Designing a nanobody against MepB

This site on MepB, a protein from the Terrabacteria group, poses a mixed chemical problem. Aliphatic side chains and tyrosine rings lie among lysines, acidic residues and polar loops, so a binder has to cover greasy surface without stranding groups that need water or a hydrogen-bond partner. All structures and binding effects described here are computed, and none has been measured.

Target sequence: MKSINIIKLVFPDFEVIQYDNQNDLYEGFVFVSNSFKYRSRLAKKTPKKEGYFVTFWEKIDGINHPYNKEDTCDYFIILVIDEENKGYFKIPKKDLIEKGIVKSETQKGKMGMRVYPSWNLGLLNKEASKTQKWQLEYFYNL

Starting nanobody: QVQLQESGGGLVQAGGSLRLSCAASGSISNINRMGWYRQAPGKQREFVAISQGGFINYAGSVKGRFTISRDNAKNTVYLQMNSLEPEDTAVYYCNVLAKLQEYWGQGTQVTVSA

Here is the predicted structure of the unmutated complex.
Amino acid sequence: MKSINIIKLVFPDFEVIQYDNQNDLYEGFVFVSNSFKYRSRLAKKTPKKEGYFVTFWEKIDGINHPYNKEDTCDYFIILVIDEENKGYFKIPKKDLIEKGIVKSETQKGKMGMRVYPSWNLGLLNKEASKTQKWQLEYFYNL
Amino acid sequence: QVQLQESGGGLVQAGGSLRLSCAASGSISNINRMGWYRQAPGKQREFVAISQGGFINYAGSVKGRFTISRDNAKNTVYLQMNSLEPEDTAVYYCNVLAKLQEYWGQGTQVTVSA
Repeated sequence: MKSINIIKLVFPDFEVIQYDNQNDLYEGFVFVSNSFKYRSRLAKKTPKKEGYFVTFWEKIDGINHPYNKEDTCDYFIILVIDEENKGYFKIPKKDLIEKGIVKSETQKGKMGMRVYPSWNLGLLNKEASKTQKWQLEYFYNL
Repeated sequence: QVQLQESGGGLVQAGGSLRLSCAASGSISNINRMGWYRQAPGKQREFVAISQGGFINYAGSVKGRFTISRDNAKNTVYLQMNSLEPEDTAVYYCNVLAKLQEYWGQGTQVTVSA
């Protein structure tokens, strides 16, 4: 798992408590650092589209669901590794609920999302540009 | 390479205050984390406070009494320690993560007398 070696350096007192095996391609796992609980994913570069893609779903009784507000993690981590460009988004669960990414009584949730690190300059798609604007508030360069 | 210079330790009475500082110098780019850890005699080193990007975290035992702050122009992190207790007696270490490399200061002694 490529992402775990970077995550354990970045987050002190690191301890893995769960692997999300149904998300193997996106290196899913849950860890604790300094008493906070994090759900981590590695985003993937996709051909022909700006930015990177990551999935955030769980399988319950054979059916894929978005994560919901009852998830016990405090933060969601989306790591991006693209040659020399490395960084991560650290997003509170509550803010993902407000964005409609995590399911609640008022939000359907989403199975995945696109992310746009600081090095994605001059985005041509207007929706991508709007998304990057709020995402960068949670972005940390490595 | 990054070099860390700590200062501000010393002896104080319980209820007193100290301010620690740690200046980072050298090949300084992409400083992700600056923070403080401490190690009391016979104990393991423990987390005190970190500033990571714009996010600040404290250990529960110091929350409300200690304040971390950071001057990015000077690459310096500070720890304001108020309402000090004898249990805060420890060597305090500066910790920096830059360009995926972790750096530790030599430590500065803080001693709180009853």

Numbering is sequential along each chain and follows no antibody scheme. The starting nanobody is the first working design, and each variant is made from and compared with the working design of the moment.

The first variant, Asn32→Tyr + Ile50→Phe + Gly53→Ser + Leu97→Tyr, comes out behind in the prediction. Asn32 originally rests against target Leu142, and Leu97 against target Leu9 and Val10. Every replacement adds bulk, so crowding is plausible, but the variant has no reliable pose to confirm it.

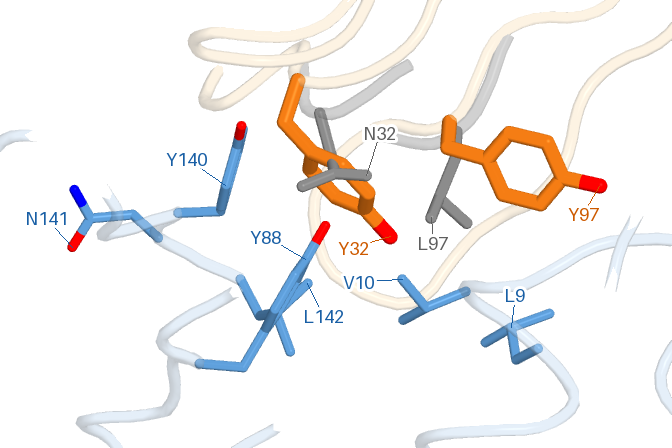
Asn32→Tyr and Leu97→Tyr overlaid on the earlier pose, with old side chains gray, new ones orange, and target residues, including Leu9, Val10 and Leu142, blue. Throughout, dashed lines are the polar contacts of just the one model drawn; the discussion ignores those that don't recur across predictions.

With Ile50→Asp + Gln52→Glu + Phe55→Tyr + Leu97→Gln, predicted affinity decreases. Gln52 in CDR2 hydrogen-bonds to target Tyr88 and the Val10 backbone. Glutamate lacks the amide's donor, which may matter, though the new contacts are uncertain and no replacement is isolated.

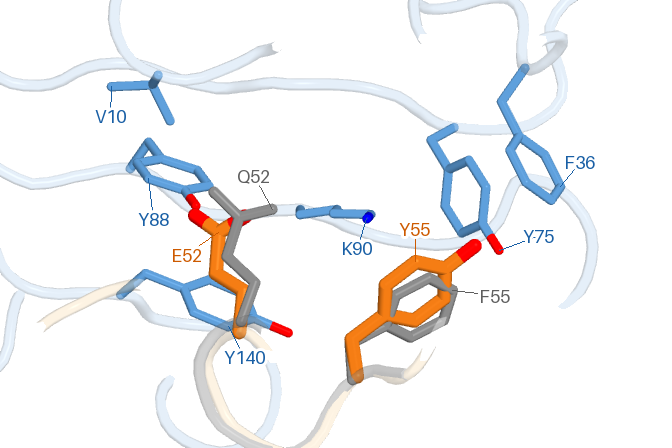
Phe55→Tyr and Gln52→Glu overlaid near target Val10, Tyr88 and Lys90.

Arg33→Ala + Phe55→Tyr + Asn57→Ile + Glu102→Asp has a negative predicted effect. Alanine cannot reproduce the hydrogen bond from Arg33 to the backbone of target Val10, but without a dependable pose the cause stays open.

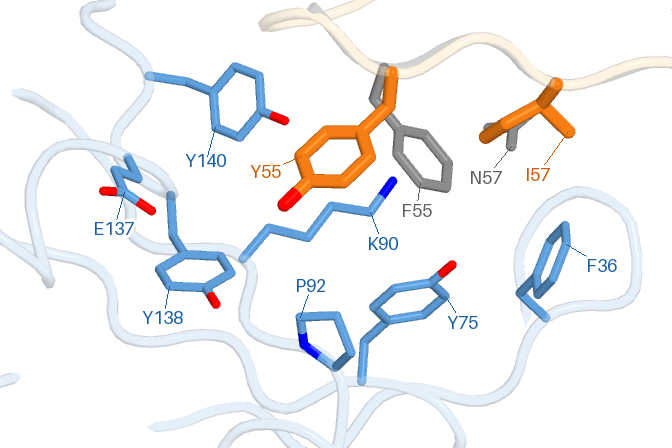
Phe55→Tyr and Asn57→Ile overlaid near target Phe36 and Lys90.

Gln52→Met alone lowers predicted affinity. Methionine has similar reach but is poorly suited to hydrogen bonding with target Tyr88 or the Val10 backbone. No convincing pose emerges, suggesting that polarity matters here.

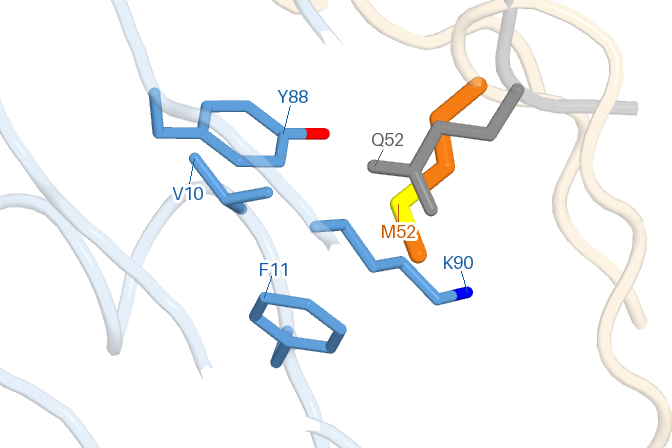
Gln52→Met beside target Val10, Phe11 and Tyr88.

Ile50→Pro falls behind in the prediction. Ile50 only grazes target Asn34, so lost contact explains little. Proline may distort the strand entering CDR2, although the variant cannot be placed reliably.

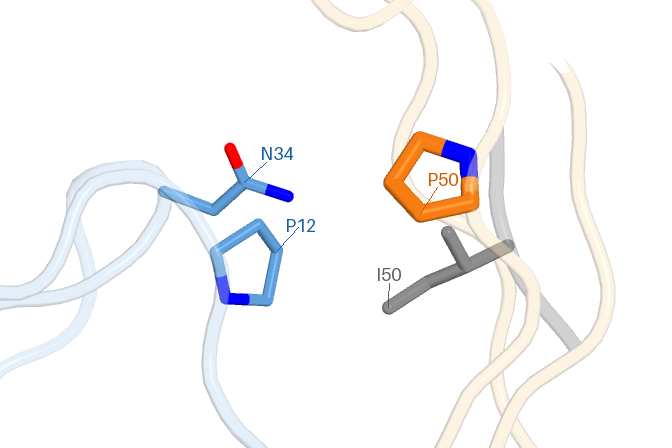
Ile50→Pro with target Pro12 and Asn34.

For Arg33→Thr + Gly54→Asp + Phe55→Tyr + Leu97→Gln, the predicted effect is negative. These replacements shorten a hydrogen-bonding side chain, remove a flexible glycine and add polarity against target Lys90, Leu9 and Val10. Any could contribute, and the resulting geometry is unresolved.

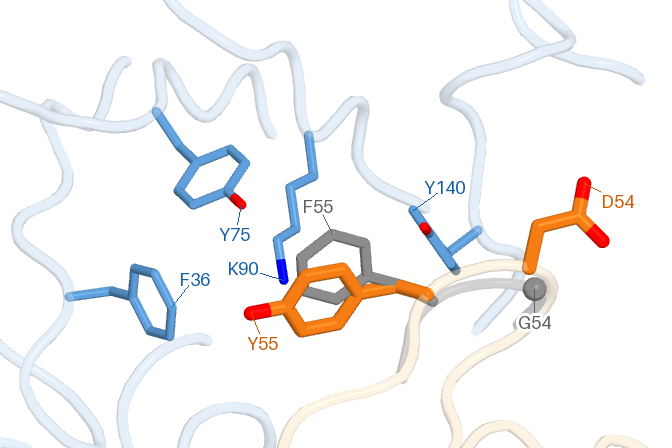
Phe55→Tyr and Gly54→Asp overlaid near target Lys90 and Tyr140.

Predicted affinity decreases with Leu97→Thr. This CDR3 leucine lies against Leu9 and Val10 on the target helix. Shorter, more polar threonine probably covers them less well, though its placement is uncertain.

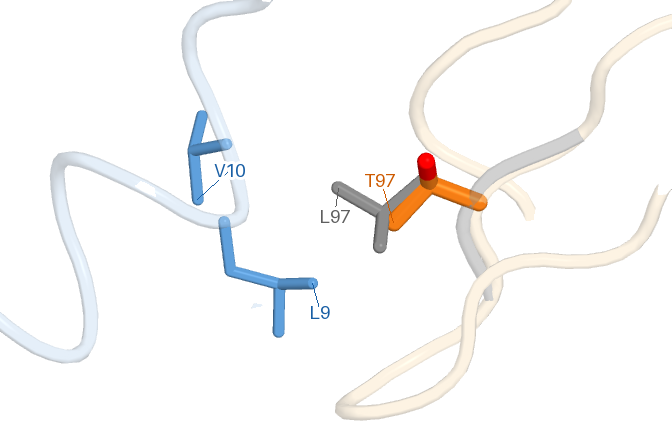
Leu97→Thr overlaid beside target Leu9 and Val10.

Arg33→Tyr + Phe55→Leu + Leu100→Phe + Glu102→Asp comes out behind in the prediction. Leu100 nestles among target Leu9, Lys86 and Leu142, where a rigid ring might fit poorly, while position 55 gives up the ring that meets target Lys90. There is no trustworthy pose to test either idea.

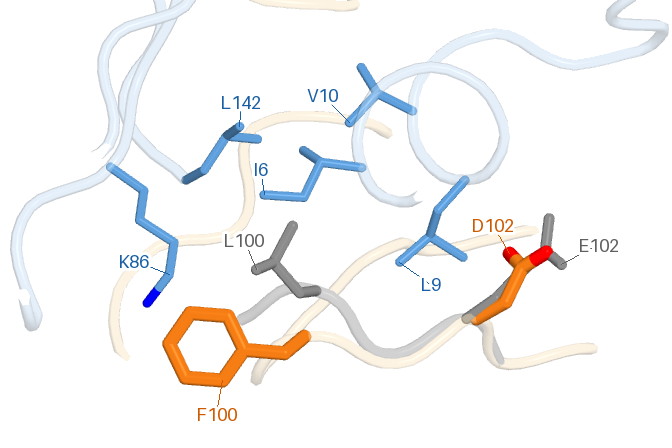
Leu100→Phe and Glu102→Asp overlaid near target Leu9, Lys86 and Leu142.

The predicted effect of Asn57→Lys is negative. Asn57 sits at the fringe of target Phe36 and Lys90, so the added positive charge might be repelled by that lysine. The new arrangement is too uncertain to tell.

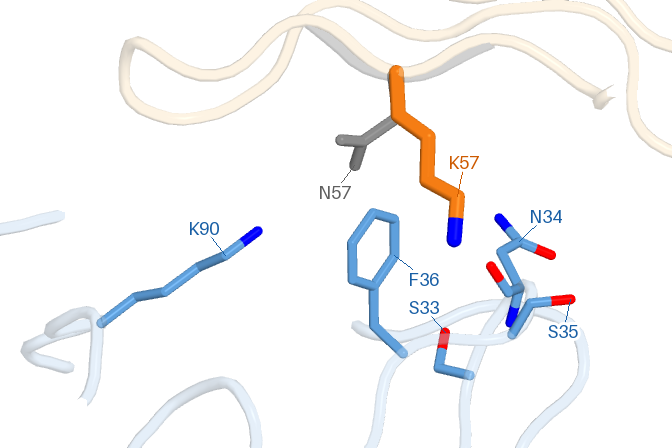
Asn57→Lys overlaid near target Asn34, Phe36 and Lys90.

Leu97→Glu decreases predicted affinity and yields no settled pose. A carboxylate against target Leu9 and Val10 would presumably shed water without finding a compensating partner.

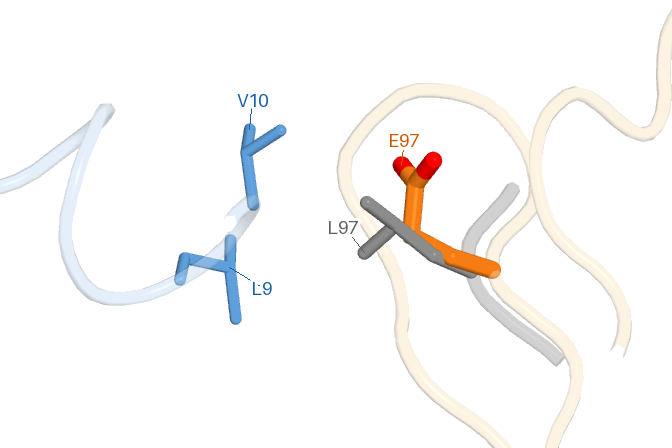
Leu97→Glu overlaid beside target Leu9 and Val10.

Leu97→Ile also trails in the prediction, again without a reliable pose. Isoleucine keeps leucine's size and greasiness but branches nearer the backbone. Taken with threonine and glutamate, it suggests that shape matters against target Leu9 and Val10, and that hydrophobicity alone is insufficient.

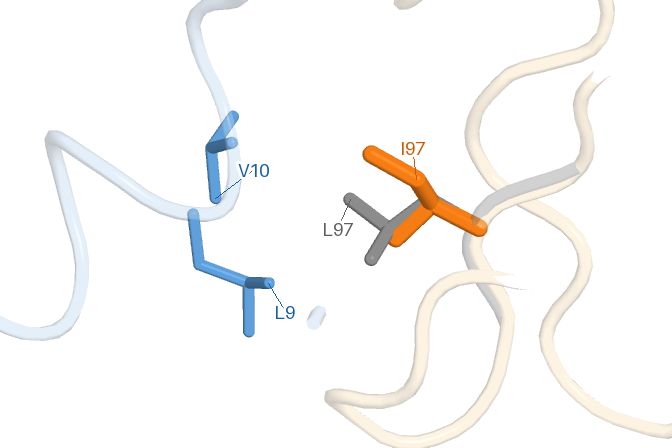
Leu97→Ile overlaid beside target Leu9 and Val10.

Tyr58→Phe comes out ahead in the prediction and becomes the working design. The replacement removes a hydroxyl from CDR2, but neither ring touches MepB consistently, so the contacts do not explain the gain.

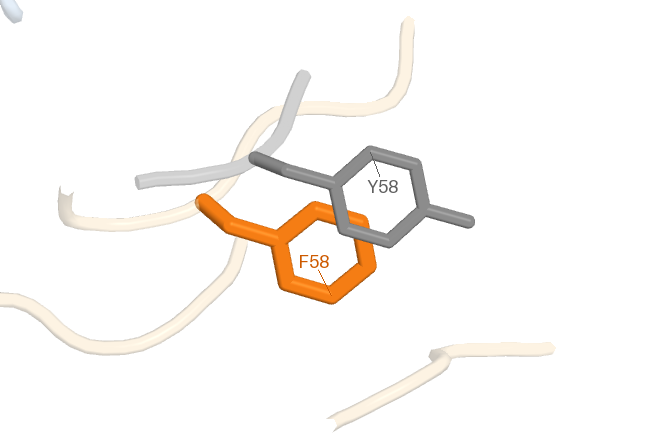
Tyr58→Phe, with no target residue close enough to draw.

With Gln52→His + Gly54→Lys + Ala98→Leu + Glu102→Gln, predicted affinity increases, and all four are carried forward. His52 keeps the hydrogen bond to target Tyr88, bonds to the backbone of target Asn141 instead of Val10, and lies against target Tyr88 and Tyr140. An imidazole offers both polar atoms and a flat face, which plausibly suits these tyrosines. Gln102 gains contact with target Leu9, whereas Lys54 only brushes target Tyr140 and Leu98 makes no lasting contact.

The nanobody also shifts. Phe55 leaves target Phe36 for Phe11 and Tyr140, framework Phe47 trades target Asn34 for Asp13, and Arg33 loses its bond to target Val10. No single replacement can take the credit.

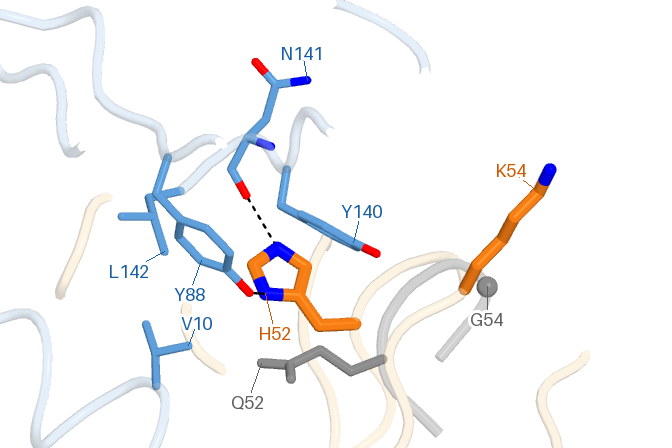
Gln52→His and Gly54→Lys with target Tyr88, Tyr140 and Asn141.

Asn32→Asp + Ile50→Leu + Gly53→Leu + Asn57→Arg has a negative predicted effect. In the working design, Asn57 hydrogen-bonds to target Asp13, Ser33 and Asn34. Arginine keeps the Ser33 and Asn34 bonds and forms a salt bridge with Asp13, while Leu50 reaches target Val10 as well as Pro12. However, Asp32 largely loses contact with target Asn141, and Leu53 finds no steady partner. Those changes, or the cost of ordering a long arginine, may outweigh the added contacts.

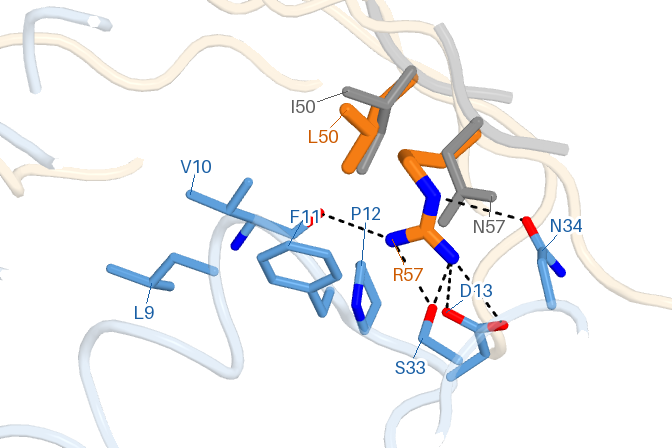
Asn57→Arg and Ile50→Leu with target Val10, Pro12, Asp13 and Asn34.

Gly53→Val on its own decreases predicted affinity sharply. Gly53 only skims target Tyr140, and the valine variant has no credible pose. The loop beside His52 may need glycine's backbone freedom or lack room for a side chain, which could also apply to the preceding leucine.

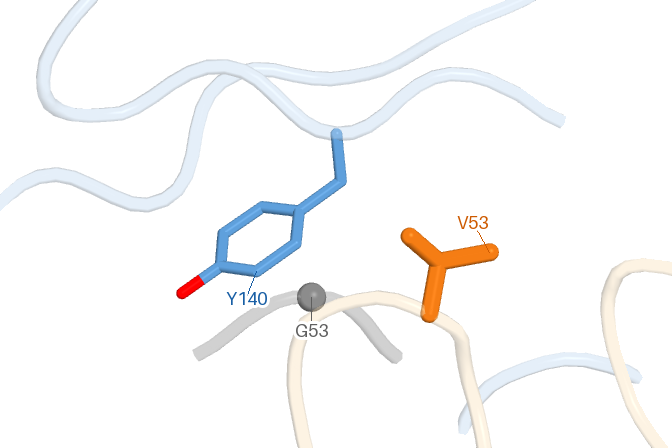
Gly53→Val beside target Tyr140.

Arg33→Val comes out far ahead in the prediction and joins the working design. At this stage the CDR1 arginine hydrogen-bonds to the backbone of target Leu9, whereas valine makes only glancing contact with target Leu142. Elsewhere, Ile50 and Phe55 gain contact with target Val10, and framework Lys63 with target Asn34. Removing a long, charged side chain may let the neighbouring surfaces settle together, more than repaying the lost bond.

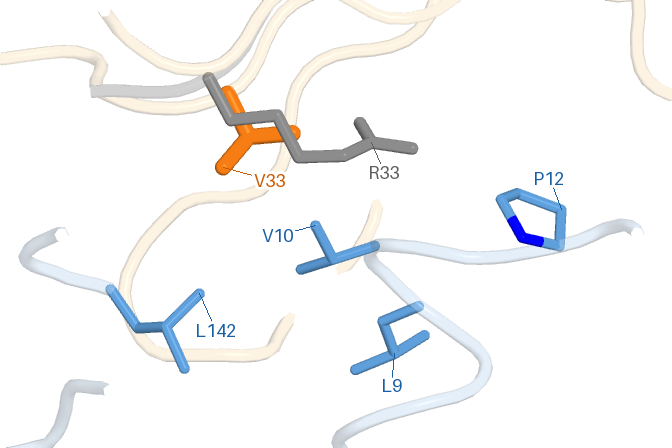
Arg33→Val with target Leu9, Val10 and Leu142.

His52→Met has a strongly negative predicted effect and leaves the pose undetermined. Methionine offers neither the ring that meets target Tyr88, Tyr140 and Leu142 nor comparable hydrogen bonds to Tyr88 and the Asn141 backbone. As with Gln52→Met, a purely greasy side chain seems inadequate here.

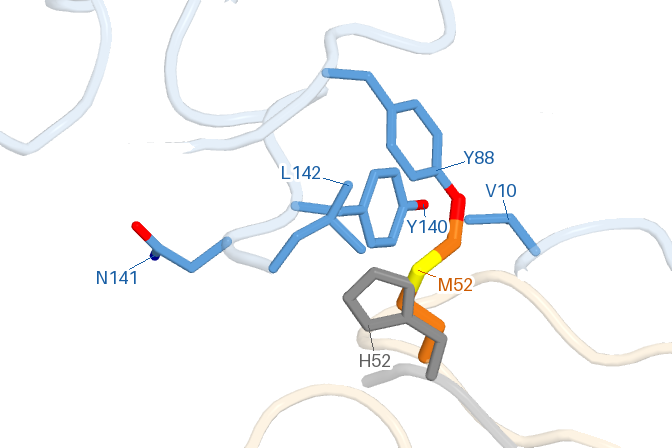
His52→Met with target Tyr88, Tyr140, Asn141 and Leu142.

The best design overall carries Arg33→Val + Gln52→His + Gly54→Lys + Tyr58→Phe + Ala98→Leu + Glu102→Gln. It comes out far ahead of the start in the prediction, with a confidently modelled interface.

Final nanobody: QVQLQESGGGLVQAGGSLRLSCAASGSISNINVMGWYRQAPGKQREFVAISHGKFINFAGSVKGRFTISRDNAKNTVYLQMNSLEPEDTAVYYCNVLLKLQQYWGQGTQVTVSA

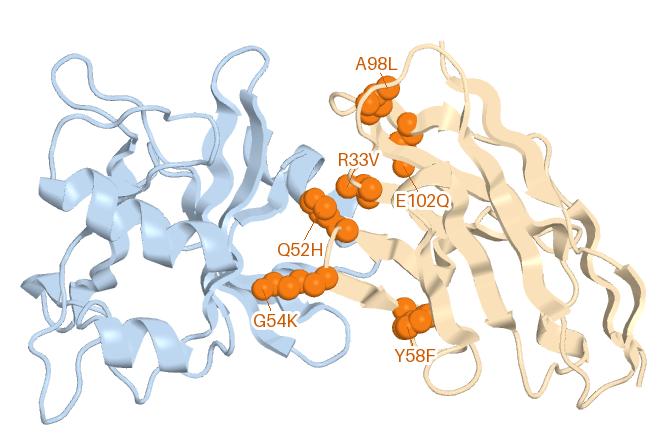
The final complex, with MepB pale blue, the nanobody pale orange, and side chains that differ from the start as orange spheres.

Against MepB, the predictions favor hydrophobic cover for the helix and its adjoining loop, combined with well-placed hydrogen bonds. Leu97, Leu100 and Gln102 gather around target Leu9, Ile50 and Phe47 cover target Pro12, and the Phe55 ring spans target Val10, Phe11, Lys90 and Tyr140. Position 52 appears to need a hydrogen-bonding side chain, with histidine also supplying a ring against the target tyrosines. Asn57 provides a compact amide for target Asp13, Ser33 and Asn34.

The predictions also favor valine over arginine at binder position 33 in the shifted pose, glycine at 53 and, for no evident reason, phenylalanine at 58. They argue against methionine at 52, proline at 50, lysine at 57, and threonine, glutamate or even isoleucine in place of Leu97.